# Fitting a nanobody to a TerB family tellurite resistance protein

This site on a TerB family tellurite resistance protein from Alphaproteobacteria poses a problem of mixed chemistry. Its largely helical surface sets glutamates beside arginines, with aromatic and aliphatic side chains among them, so a binder has to meet both charges and nonpolar surface within a small area. All structures here are computed rather than measured, as is every verdict on whether a mutation strengthens, weakens or maintains binding.

Target sequence: MLFDRIRAALAGSLPKADKAAEPEEEGSPVEIACAALLAEAAGMDEQFDPVERSTILTLLQRRFELDGPAAERLLEQGKAAGDEASSYYRFTRAINDSWDDEARTELIYLLWSVVCADGRIDPYEDMLVRRIAGLLHVPDRARGEARRRAVASLPDHSKPTEDCP

Starting nanobody: QVQLVESGGGLVQAGGSLRLSCAASGITVARYRMAWYRQDPGKQRALVARINDYGEPEYDDSVKGRFTISRDNAKNTVHLQMNSLKPEDTAVYYCNAYNIFLQRDYWGQGTQVTVSS

This is the structural model for those sequences.
């Protein structure tokens, strides 16, 4: 009986959570997953590249219709989720559950755009984007088209000298 | 803040041509699936033409070969070239922008196209 009275008293006296701290400030699971994949592809935890960071923030603002501060928060949420995760499956599942084939293919284009932003293609980054495309069920032809589209969007003096794909 | 503003509608004789324009602000048309819809009185809006991020168009069968959708990324506009117009093409035409990531539609106010015999 004593423990029941203590439990009831504690439940009745607990403060309610602040509404402003939860739904309005956090990105949706799919938005966080997208930001996590973009940050991982850029290698932001390992090597700082201000061009890649600026590219990701611009993409987040434009594609998720966010202002600058909201895009910064989403990127930080994505980086934090990526640091905690043991694999990309958590993120690709969230995307597969929410997005259709067109959106998944466009994400692959965005990933290529980020890794190509400084005019260099790291073989590890290339392999990473290909693996993510496989997990998102993006066919090889669509992945190749997305890569070509991303490379074609670079200024000529910034284009990689690599002869793929 | 997203606004889509249609122009170029009006009255035209059968067999004539019109060019509809949709000027976008608050979004970049290159990053949205852009479309033209038509609405007849008392009916739901029906797709006429669509263009995806890659520039690939899709048309309703009734307008194939007569209508052409195009996107001008530099001017942030989308166009519908309407050739060989028929009285059956008379409707209010709406510009639509669809965010494929947010799964959200934006609509213009519409422009009247009237094709006389």
């Amino acid at each position: 009986m004593l423990f029941d009275r203590i439990r009831a008293a504690l439940a009745g006296s607990l403060p309610k959570a602040d509404k402003a701290a939860e739904p309005e400030e956090e990105g949706s699971p799919v938005e966080i997953a997208c930001a996590a994949l973009l940050a991982e592809a850029a290698g932001m935890d390992e090597q700082f590249d201000p061009v890649e960071r600026s590219t990701i923030l611009t993409l987040l603002q434009r594609r998720f219709e966010l202002d600058g501060p909201a895009a910064e928060r989403l990127l930080e949420q994505g980086k934090a989720a990526g640091d905690e995760a043991s694999s990309y499956y958590r993120f690709t599942r969230a995307i597969n559950d929410s997005w259709d084939d067109e959106a998944r293919t466009e994400l692959i284009y965005l990933l290529w755009s980020v890794v190509c932003a400084d005019g260099r293609i790291d073989p590890y980054e290339d392999m990473l984007v290909r693996r993510i495309a496989g997990l998102l069920h993006v066919p090889d032809r669509a992945r190749g088209e997305a890569r070509r589209r991303a490379v074609a969007s670079l200024p000529d003096h910034s284009k990689p000298t690599e002869d793929c794909p | 803040q997203v606004q889509l503003v249609e122009s170029g509608g009006g009255l035209v004789q059968a067999g004539g041509s019109l060019r509809l324009s949709c000027a976008a602000s608050g979004i970049t048309v290159a990053r949205y699936r852009m479309a033209w819809y038509r609405q007849d009185p008392g009916k739901q809006r029906a797709l006429v033409a669509r263009i995806n991020d890659y520039g690939e168009p899709e048309y309703d069968d009734s307008v194939k070969g007569r209508f052409t959708i195009s996107r001008d990324n530099a001017k942030n506009t989308v166009h519908l070239q309407m050739n060989s117009l028929k009285p059956e093409d008379t409707a209010v035409y709406y510009c639509n922008a669809y965010n494929i990531f947010l799964q959200r539609d934006y609509w213009g106010q519409g422009t009247q196209v009237t094709v006389s015999s």

Numbering is sequential along each chain and follows no antibody scheme. Mutated residues always belong to the binder, and the partners they touch belong to the target. Each mutant is made from and compared with the reference, the best design so far.

## Asn52→Gln + Asp53→Tyr + Tyr54→Glu + Phe101→Leu

In CDR2, Asn52 grazes target Glu102, Asp53 forms a salt bridge with Arg63 near Glu102 and Glu106, and Tyr54 rests on Thr105 and Arg149. In CDR3, Phe101 nestles among target Arg63, Phe64, Trp99, Ala103, Glu106 and Leu110.

Predicted affinity is about the same, so the starting design remains the reference. Tyr53 leaves Arg63 for Arg149, Glu54 pairs with Arg149, and Leu101 keeps the ring's partners except Leu110. Gains and losses may cancel.

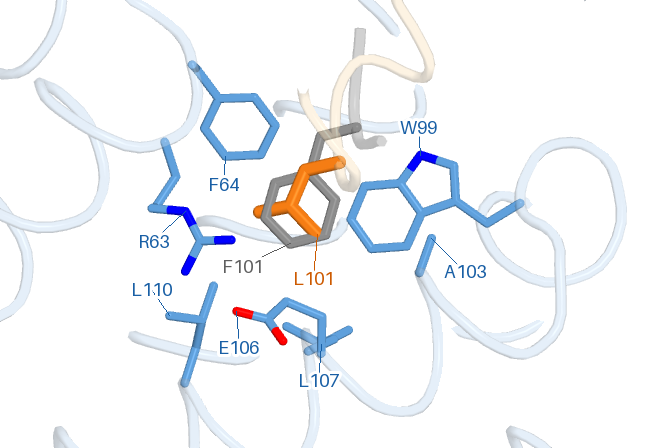
Phe101→Leu, with the old side chain gray, the new one orange, and target residues including Phe64, Trp99 and Leu110 blue. The close-ups each come from a single predicted structure, whose polar contacts are dashed; the description keeps to bonds found in a majority of the models.

## Arg31→Lys + Tyr32→Pro + Arg33→Phe + Tyr54→Leu

In CDR1, Arg31 lies near the like charges of target Arg62 and Arg63, Tyr32 hydrogen-bonds to Glu65, and Arg33 pairs with Glu102. CDR2's Tyr54 covers Thr105 and Arg149.

The predicted effect is negative, and the binder shifts position. Lys31 still faces Arg63, Pro32 has no steady partner, Phe33 meets target Phe3, and Leu54 keeps only Arg149. Losing CDR1's polar bonds is a plausible cause, though no mutation is isolated.

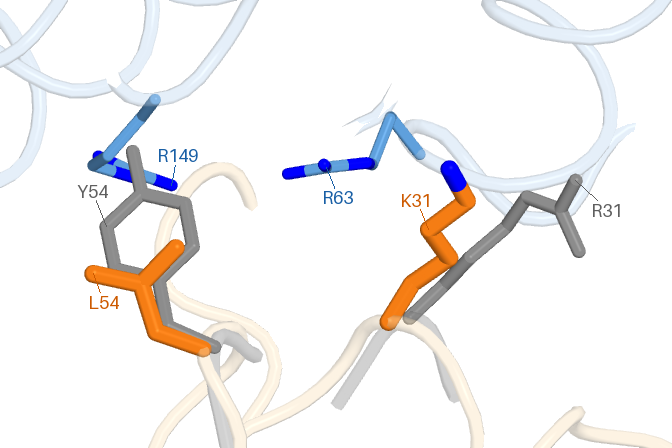
Arg31→Lys + Tyr54→Leu near target Arg63 and Arg149, with the old binder laid onto the new pose.

## Arg31→Asp + Leu102→Val

Arg31 leans on target Arg63 and shares a backbone hydrogen bond with it, despite the positive charges there and on Arg62. Leu102 in CDR3 touches Phe64 and Glu65.

Predicted affinity rises, and this mutant becomes the reference. Asp31 keeps the backbone bond and forms salt bridges with Arg62 and Arg63, while Val102 touches only Phe64. Relief of charge repulsion is the likely reason, although the pair changes together.

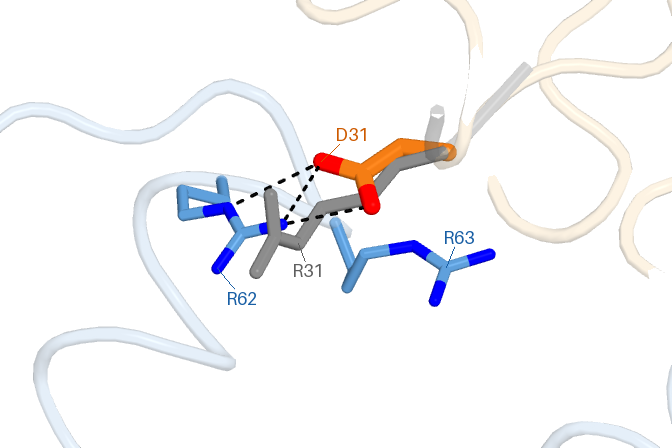
Arg31→Asp beside target Arg62 and Arg63.

## Asp53→Glu + Phe101→Tyr

Asp53 pairs with target Arg63 while lying against Glu102 and Glu106. Phe101 occupies the largely nonpolar pocket around Phe64, Trp99 and Leu110.

Predicted affinity falls sharply. Glu53 loses the salt bridge but stays near Glu102. Tyr101 hydrogen-bonds to Arg63 and leaves Ala103, and binder Asp31 loses its backbone bond to Arg63. Uncompensated negative charge and a hydroxyl in the pocket could each contribute.

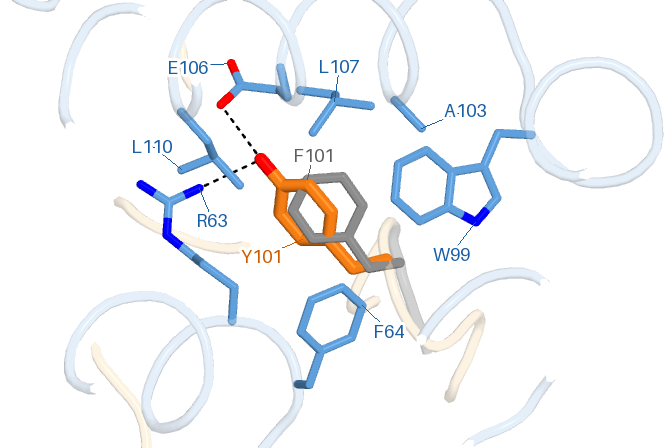
Phe101→Tyr among target Arg63, Phe64, Trp99 and Ala103.

## Asn52→Asp + Tyr54→Glu + Ile100→Leu + Phe101→Ser

Asn52 brushes target Glu102, and Tyr54 lies on Thr105 and Arg149. In CDR3, Ile100 sits against Glu102, Ala103 and Glu106, while Phe101 fills the pocket.

The predicted effect is strongly negative. The mutant cannot be placed reliably on the target, so its contacts are unknown. Serine would leave most of the pocket empty, and the added acids may be repelled by nearby glutamates.

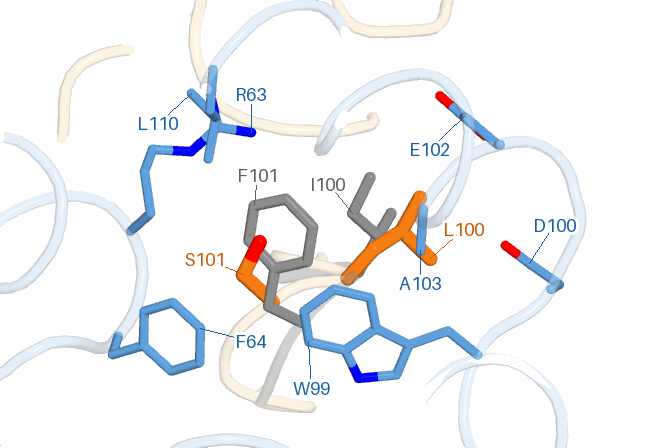
Ile100→Leu + Phe101→Ser laid onto the reference pose, near target Phe64, Trp99, Glu102 and Ala103.

## Tyr54→Glu + Ile100→Leu

Part of the previous set now appears separately, replacing Tyr54 on target Thr105 and Arg149, and Ile100 on Glu102, Ala103 and Glu106.

Predicted affinity holds level, and neither mutation is kept. Leu100 has the same partners as isoleucine, while Glu54 sits near the like charge of Glu145. This points to Asn52→Asp, Phe101→Ser or both as the source of the previous drop.

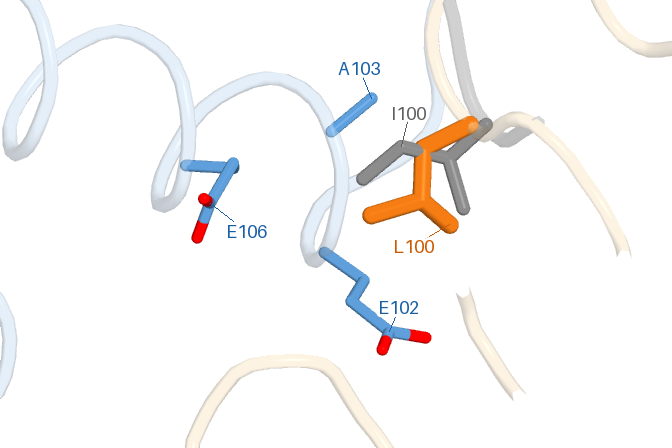
Ile100→Leu against target Glu102, Ala103 and Glu106.

## Ala30→Met

Ala30 in CDR1 only just reaches target Arg149.

The predicted effect is neutral, and alanine stays. Met30 finds no lasting contact, which suggests that extra nonpolar bulk has nothing to cover at this edge.

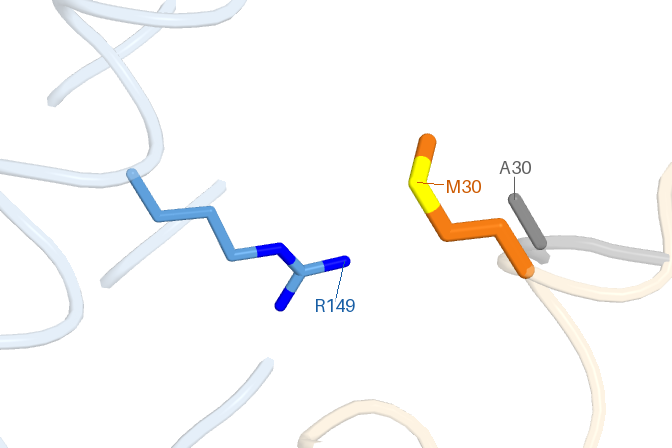
Ala30→Met near target Arg149.

## Asp53→Ser

Asp53 has a salt bridge with target Arg63 and a backbone hydrogen bond with Glu102, and its carboxylate lies close to those of Glu102 and Glu106.

The predicted effect is positive, making this the new reference. Ser53 gives up the salt bridge, keeps the backbone bond and hydrogen-bonds to Glu102 and Glu106. Binder Tyr54 also settles against Glu102. Removing an acid from between acids appears to be worth more than the lost ion pair.

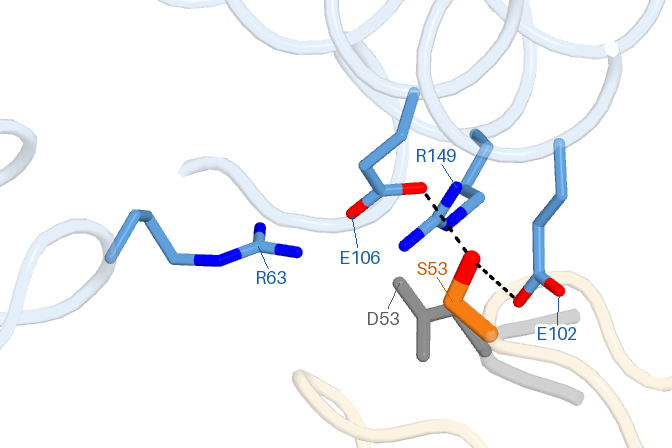
Asp53→Ser with target Arg63, Glu102, Glu106 and Arg149.

## Phe101→Tyr

This time the hydroxyl is added alone. Phe101 contacts target Arg63, Phe64, Trp99, Ala103, Glu106 and Leu110.

Predicted affinity falls. Tyr101 makes a hydrogen bond to Arg63 and a backbone bond with Trp99, but it again leaves Ala103, and binder Asp31 again loses its backbone bond to Arg63. The longer, more polar ring probably fits less well and disturbs its neighbours, outweighing the new bonds.

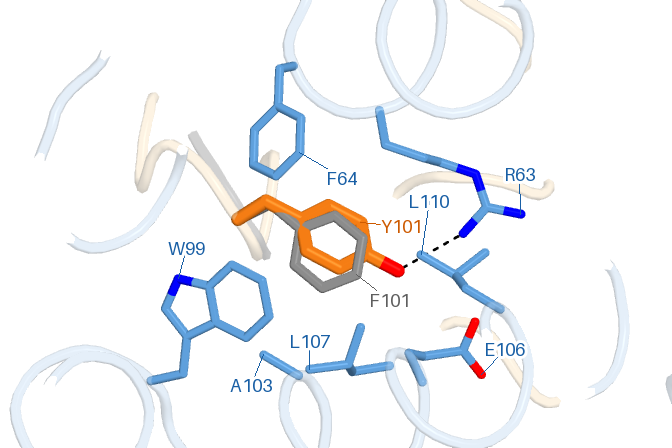
Phe101→Tyr with target Arg63, Trp99, Ala103 and Leu110.

## Ala30→Gly

Ala30, which has no steady target contact in this reference, loses its methyl group.

Predicted affinity is essentially unchanged, and the reference stands. Gly30 merely skims target Arg149, consistent with a position that contributes little.

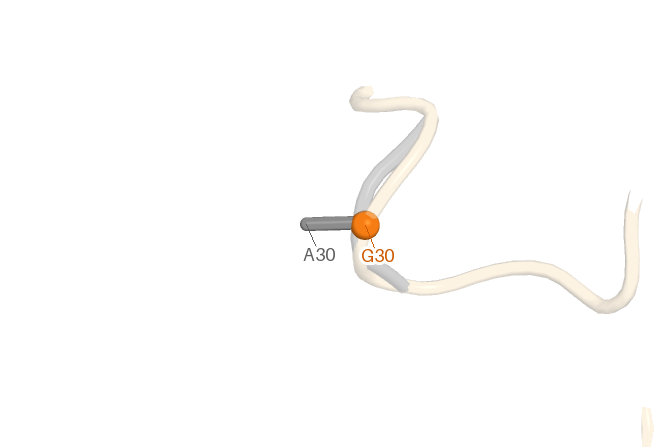
Ala30→Gly, with the old binder laid onto the new pose and no target residue close enough to draw.

## Tyr32→Met + Asn52→Phe + Tyr54→Leu + Phe101→Met

Tyr32 hydrogen-bonds to target Glu65, Asn52 rests on Glu102, Tyr54 spans Glu102, Thr105 and Arg149, and Phe101 sits in the pocket.

Together they have a negative predicted effect. Met32 hardly reaches Glu65, Phe52 stays on Glu102, Leu54 loses Glu102, and Met101 loses Ala103 while making a backbone bond with Trp99. The missing bond to Glu65 and a flexible chain replacing the pocket's rigid ring are both possible causes.

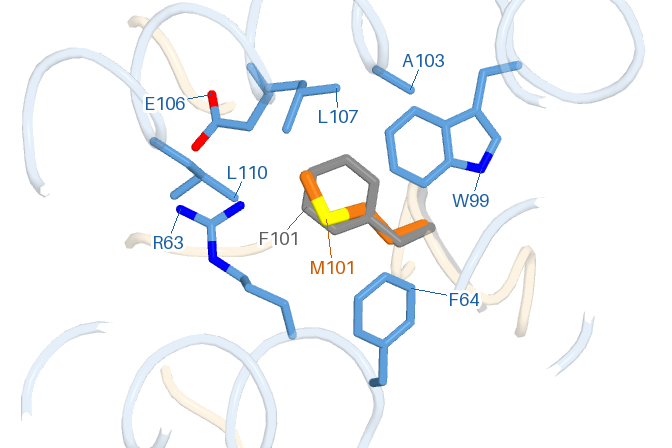
Phe101→Met among target Phe64, Trp99, Ala103 and Leu110.

## Asp31→Tyr + Tyr106→His

Asp31 forms salt bridges with target Arg62 and Arg63. Tyr106 in CDR3 lies against Glu65 and hydrogen-bonds to it.

There is no clear change in predicted affinity, so the pair is not carried forward. Tyr31 simply rests on Arg63, and His106 preserves the Glu65 contacts. Binder Tyr54 gains hydrogen bonds to target Thr105 and Glu106, while binder Ser53 loses its bond to Glu106. The gains may compensate, or removing arginine from position 31 may matter more than placing an acid there.

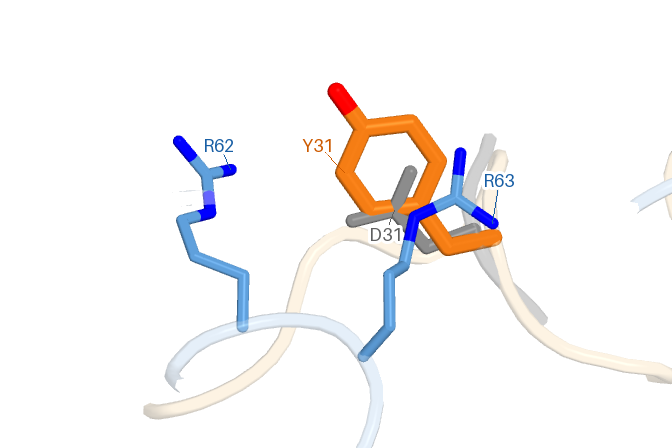
Asp31→Tyr beside target Arg62 and Arg63.

## Val102→Leu

Val102, which touches target Phe64, reverts to the starting residue.

The predicted effect is neutral, and valine remains. Leu102 reaches Glu65 as well as Phe64, but either aliphatic side chain seems adequate. The earlier gain from Arg31→Asp + Leu102→Val therefore probably comes from position 31.

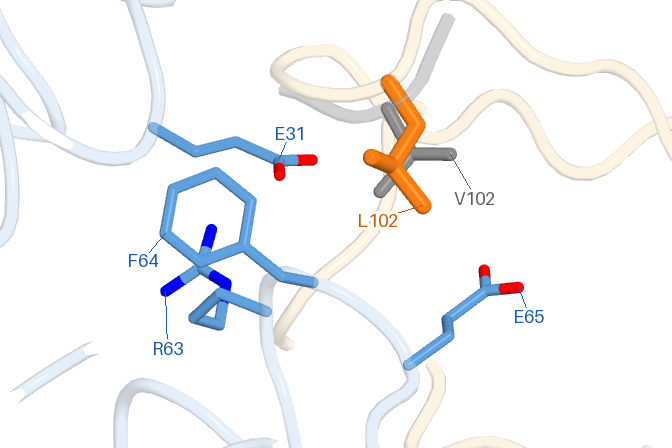
Val102→Leu near target Glu31, Arg63, Phe64 and Glu65.

## Ser53→Leu

Ser53 hydrogen-bonds to target Glu102 and Glu106 and also has a backbone bond with Glu102.

Predicted affinity stays about level, leaving serine in the reference. Leu53 retains the backbone bond and lies against the same glutamates. Since a nonpolar residue does about as well, serine's advantage over aspartate likely comes mainly from losing the charge.

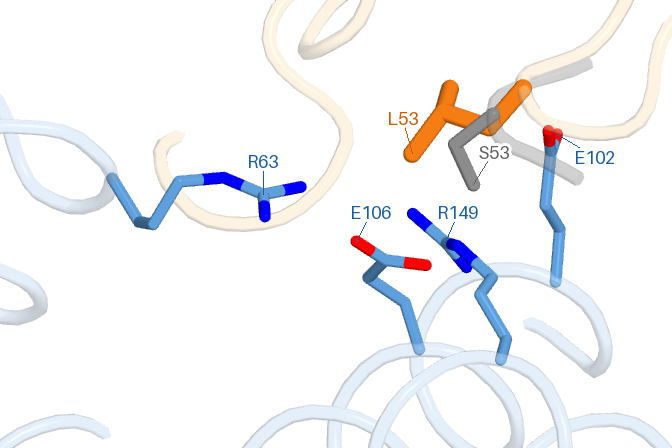
Ser53→Leu with target Arg63, Glu102, Glu106 and Arg149.

## Asn99→Tyr

Asn99 in CDR3 hydrogen-bonds to target Glu65 and to the backbone of Arg63.

Predicted affinity drops steeply, and no dependable model of the complex emerges. A bulky ring probably cannot fit where the small amide sits, close against the target's main chain, or reproduce its bonds.

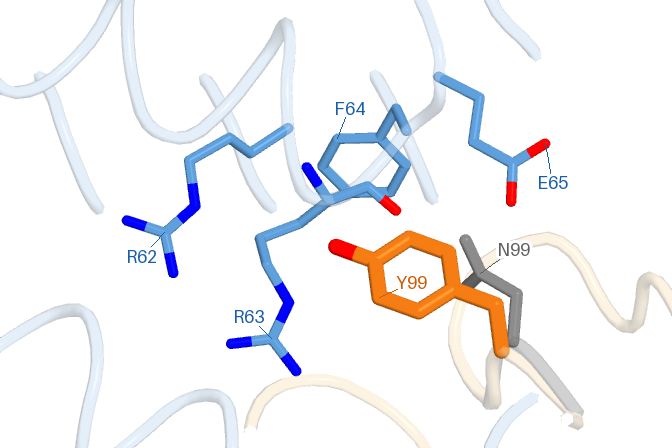
Asn99→Tyr laid onto the reference pose, beside target Arg62, Arg63, Phe64 and Glu65.

## Ala30→Gly + Ser53→Thr + Tyr54→Gln + Val102→Leu

Ala30 lacks a steady partner, and Ser53 bonds to target Glu102 and Glu106. Tyr54 covers Glu102, Thr105 and Arg149, and Val102 touches Phe64.

Predicted affinity rises, and the whole set enters the reference. Thr53 keeps serine's bonds, presses against Glu106 and adds a backbone bond with Arg149. Gln54 rests on Thr105 and hydrogen-bonds to Glu106. Gly30 grazes Arg149, Leu102 regains Glu65, and binder Glu56 comes near the like charge of target Glu145. The mutations at 30 and 102 are neutral alone, so a better polar fit of the CDR2 pair is the likelier explanation, though neither member is isolated.

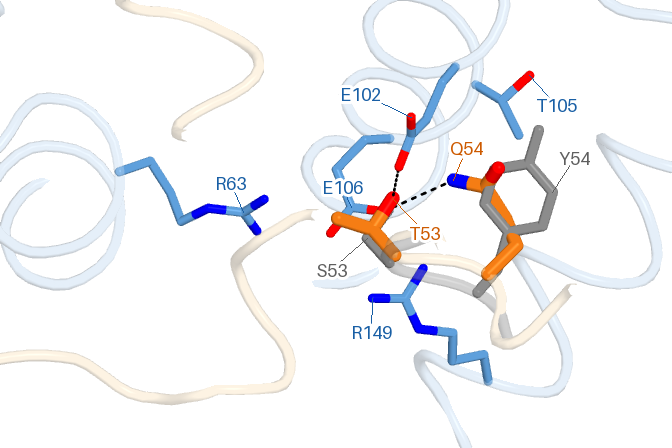
Ser53→Thr + Tyr54→Gln with target Glu102, Thr105, Glu106 and Arg149.

## Tyr106→Trp

Tyr106 lies along target Glu65 and hydrogen-bonds to it.

Predicted affinity scarcely moves, and tyrosine is retained. Trp106 makes the same contacts, and binder Glu56 no longer sits close to target Glu145. As with histidine, an aromatic hydrogen-bond donor appears to suffice.

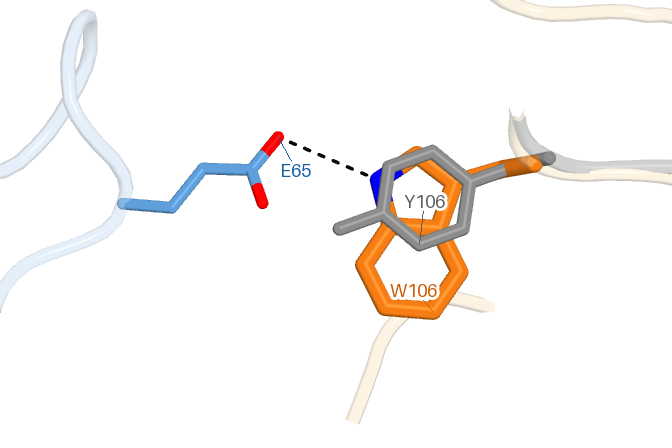
Tyr106→Trp against target Glu65.

## Phe101→Asn + Arg104→Gln

Phe101 fills the pocket and has a backbone bond with target Trp99. Arg104, also in CDR3, forms a salt bridge with Glu65.

A large negative effect is predicted, with no trustworthy placement from which to read contacts. Asparagine is small and polar for this pocket, and glutamine cannot form the salt bridge. Either loss could be responsible.

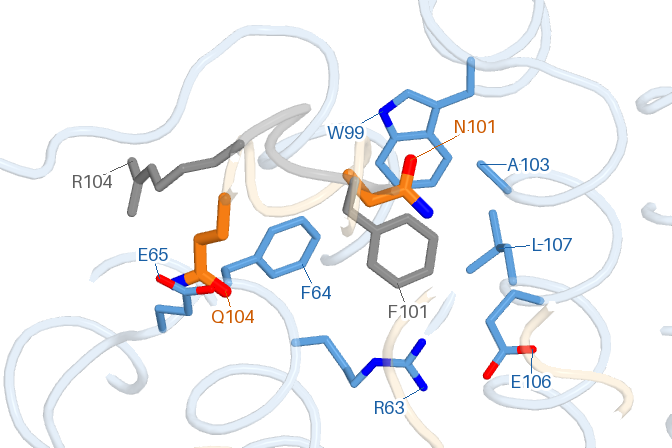
Phe101→Asn + Arg104→Gln laid onto the reference pose, near target Phe64, Glu65 and Trp99.

## The final design

The best design overall is the Ala30→Gly + Ser53→Thr + Tyr54→Gln + Val102→Leu mutant. Relative to the start, it carries Ala30→Gly + Arg31→Asp + Asp53→Thr + Tyr54→Gln. Its predicted affinity is far higher, and its interface is modelled with confidence.

Final sequence: QVQLVESGGGLVQAGGSLRLSCAASGITVGDYRMAWYRQDPGKQRALVARINTQGEPEYDDSVKGRFTISRDNAKNTVHLQMNSLKPEDTAVYYCNAYNIFLQRDYWGQGTQVTVSS

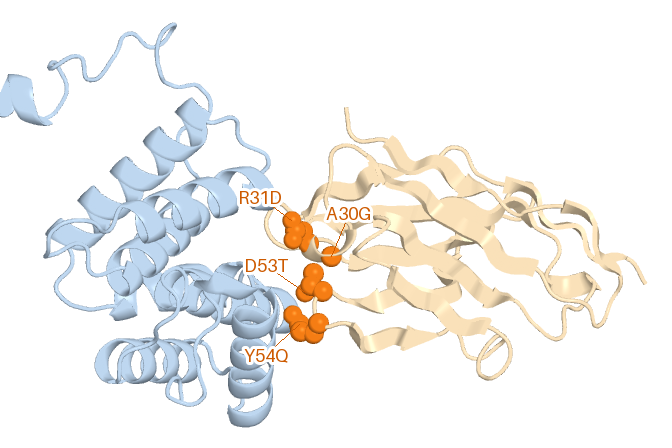
The whole final complex, with the target pale blue, the binder pale orange, and side chains that differ from the start as orange spheres.

## What this target wants from a binder

The predictions favor a hydrophobic anchor at binder position 101, in the pocket around target Phe64, Trp99, Ala103 and Leu110. Phenylalanine is the best supported choice, although leucine is tolerated in one combination. Aliphatic residues at binder positions 100 and 102 flank it.

Around this anchor, the favored designs keep binder Tyr32, Asn99, Arg104 and an aromatic donor at 106 bonded to target Glu65, and binder Arg33 paired with target Glu102. Of these, the small amide at 99 has the clearest individual support.

Predicted gains come with removing like-charge contacts and adjusting CDR2. Binder position 31, facing target Arg62 and Arg63, suits aspartate and appears to tolerate tyrosine. Position 53, between target Glu102 and Glu106, suits an uncharged residue, with Thr53 beside Gln54 in the best design. Position 30 seems to matter little.

The predictions argue against positive charge at 31, negative charge at 53, a bulky ring at 99, and tyrosine or, judging from combined mutants, a small polar residue at 101.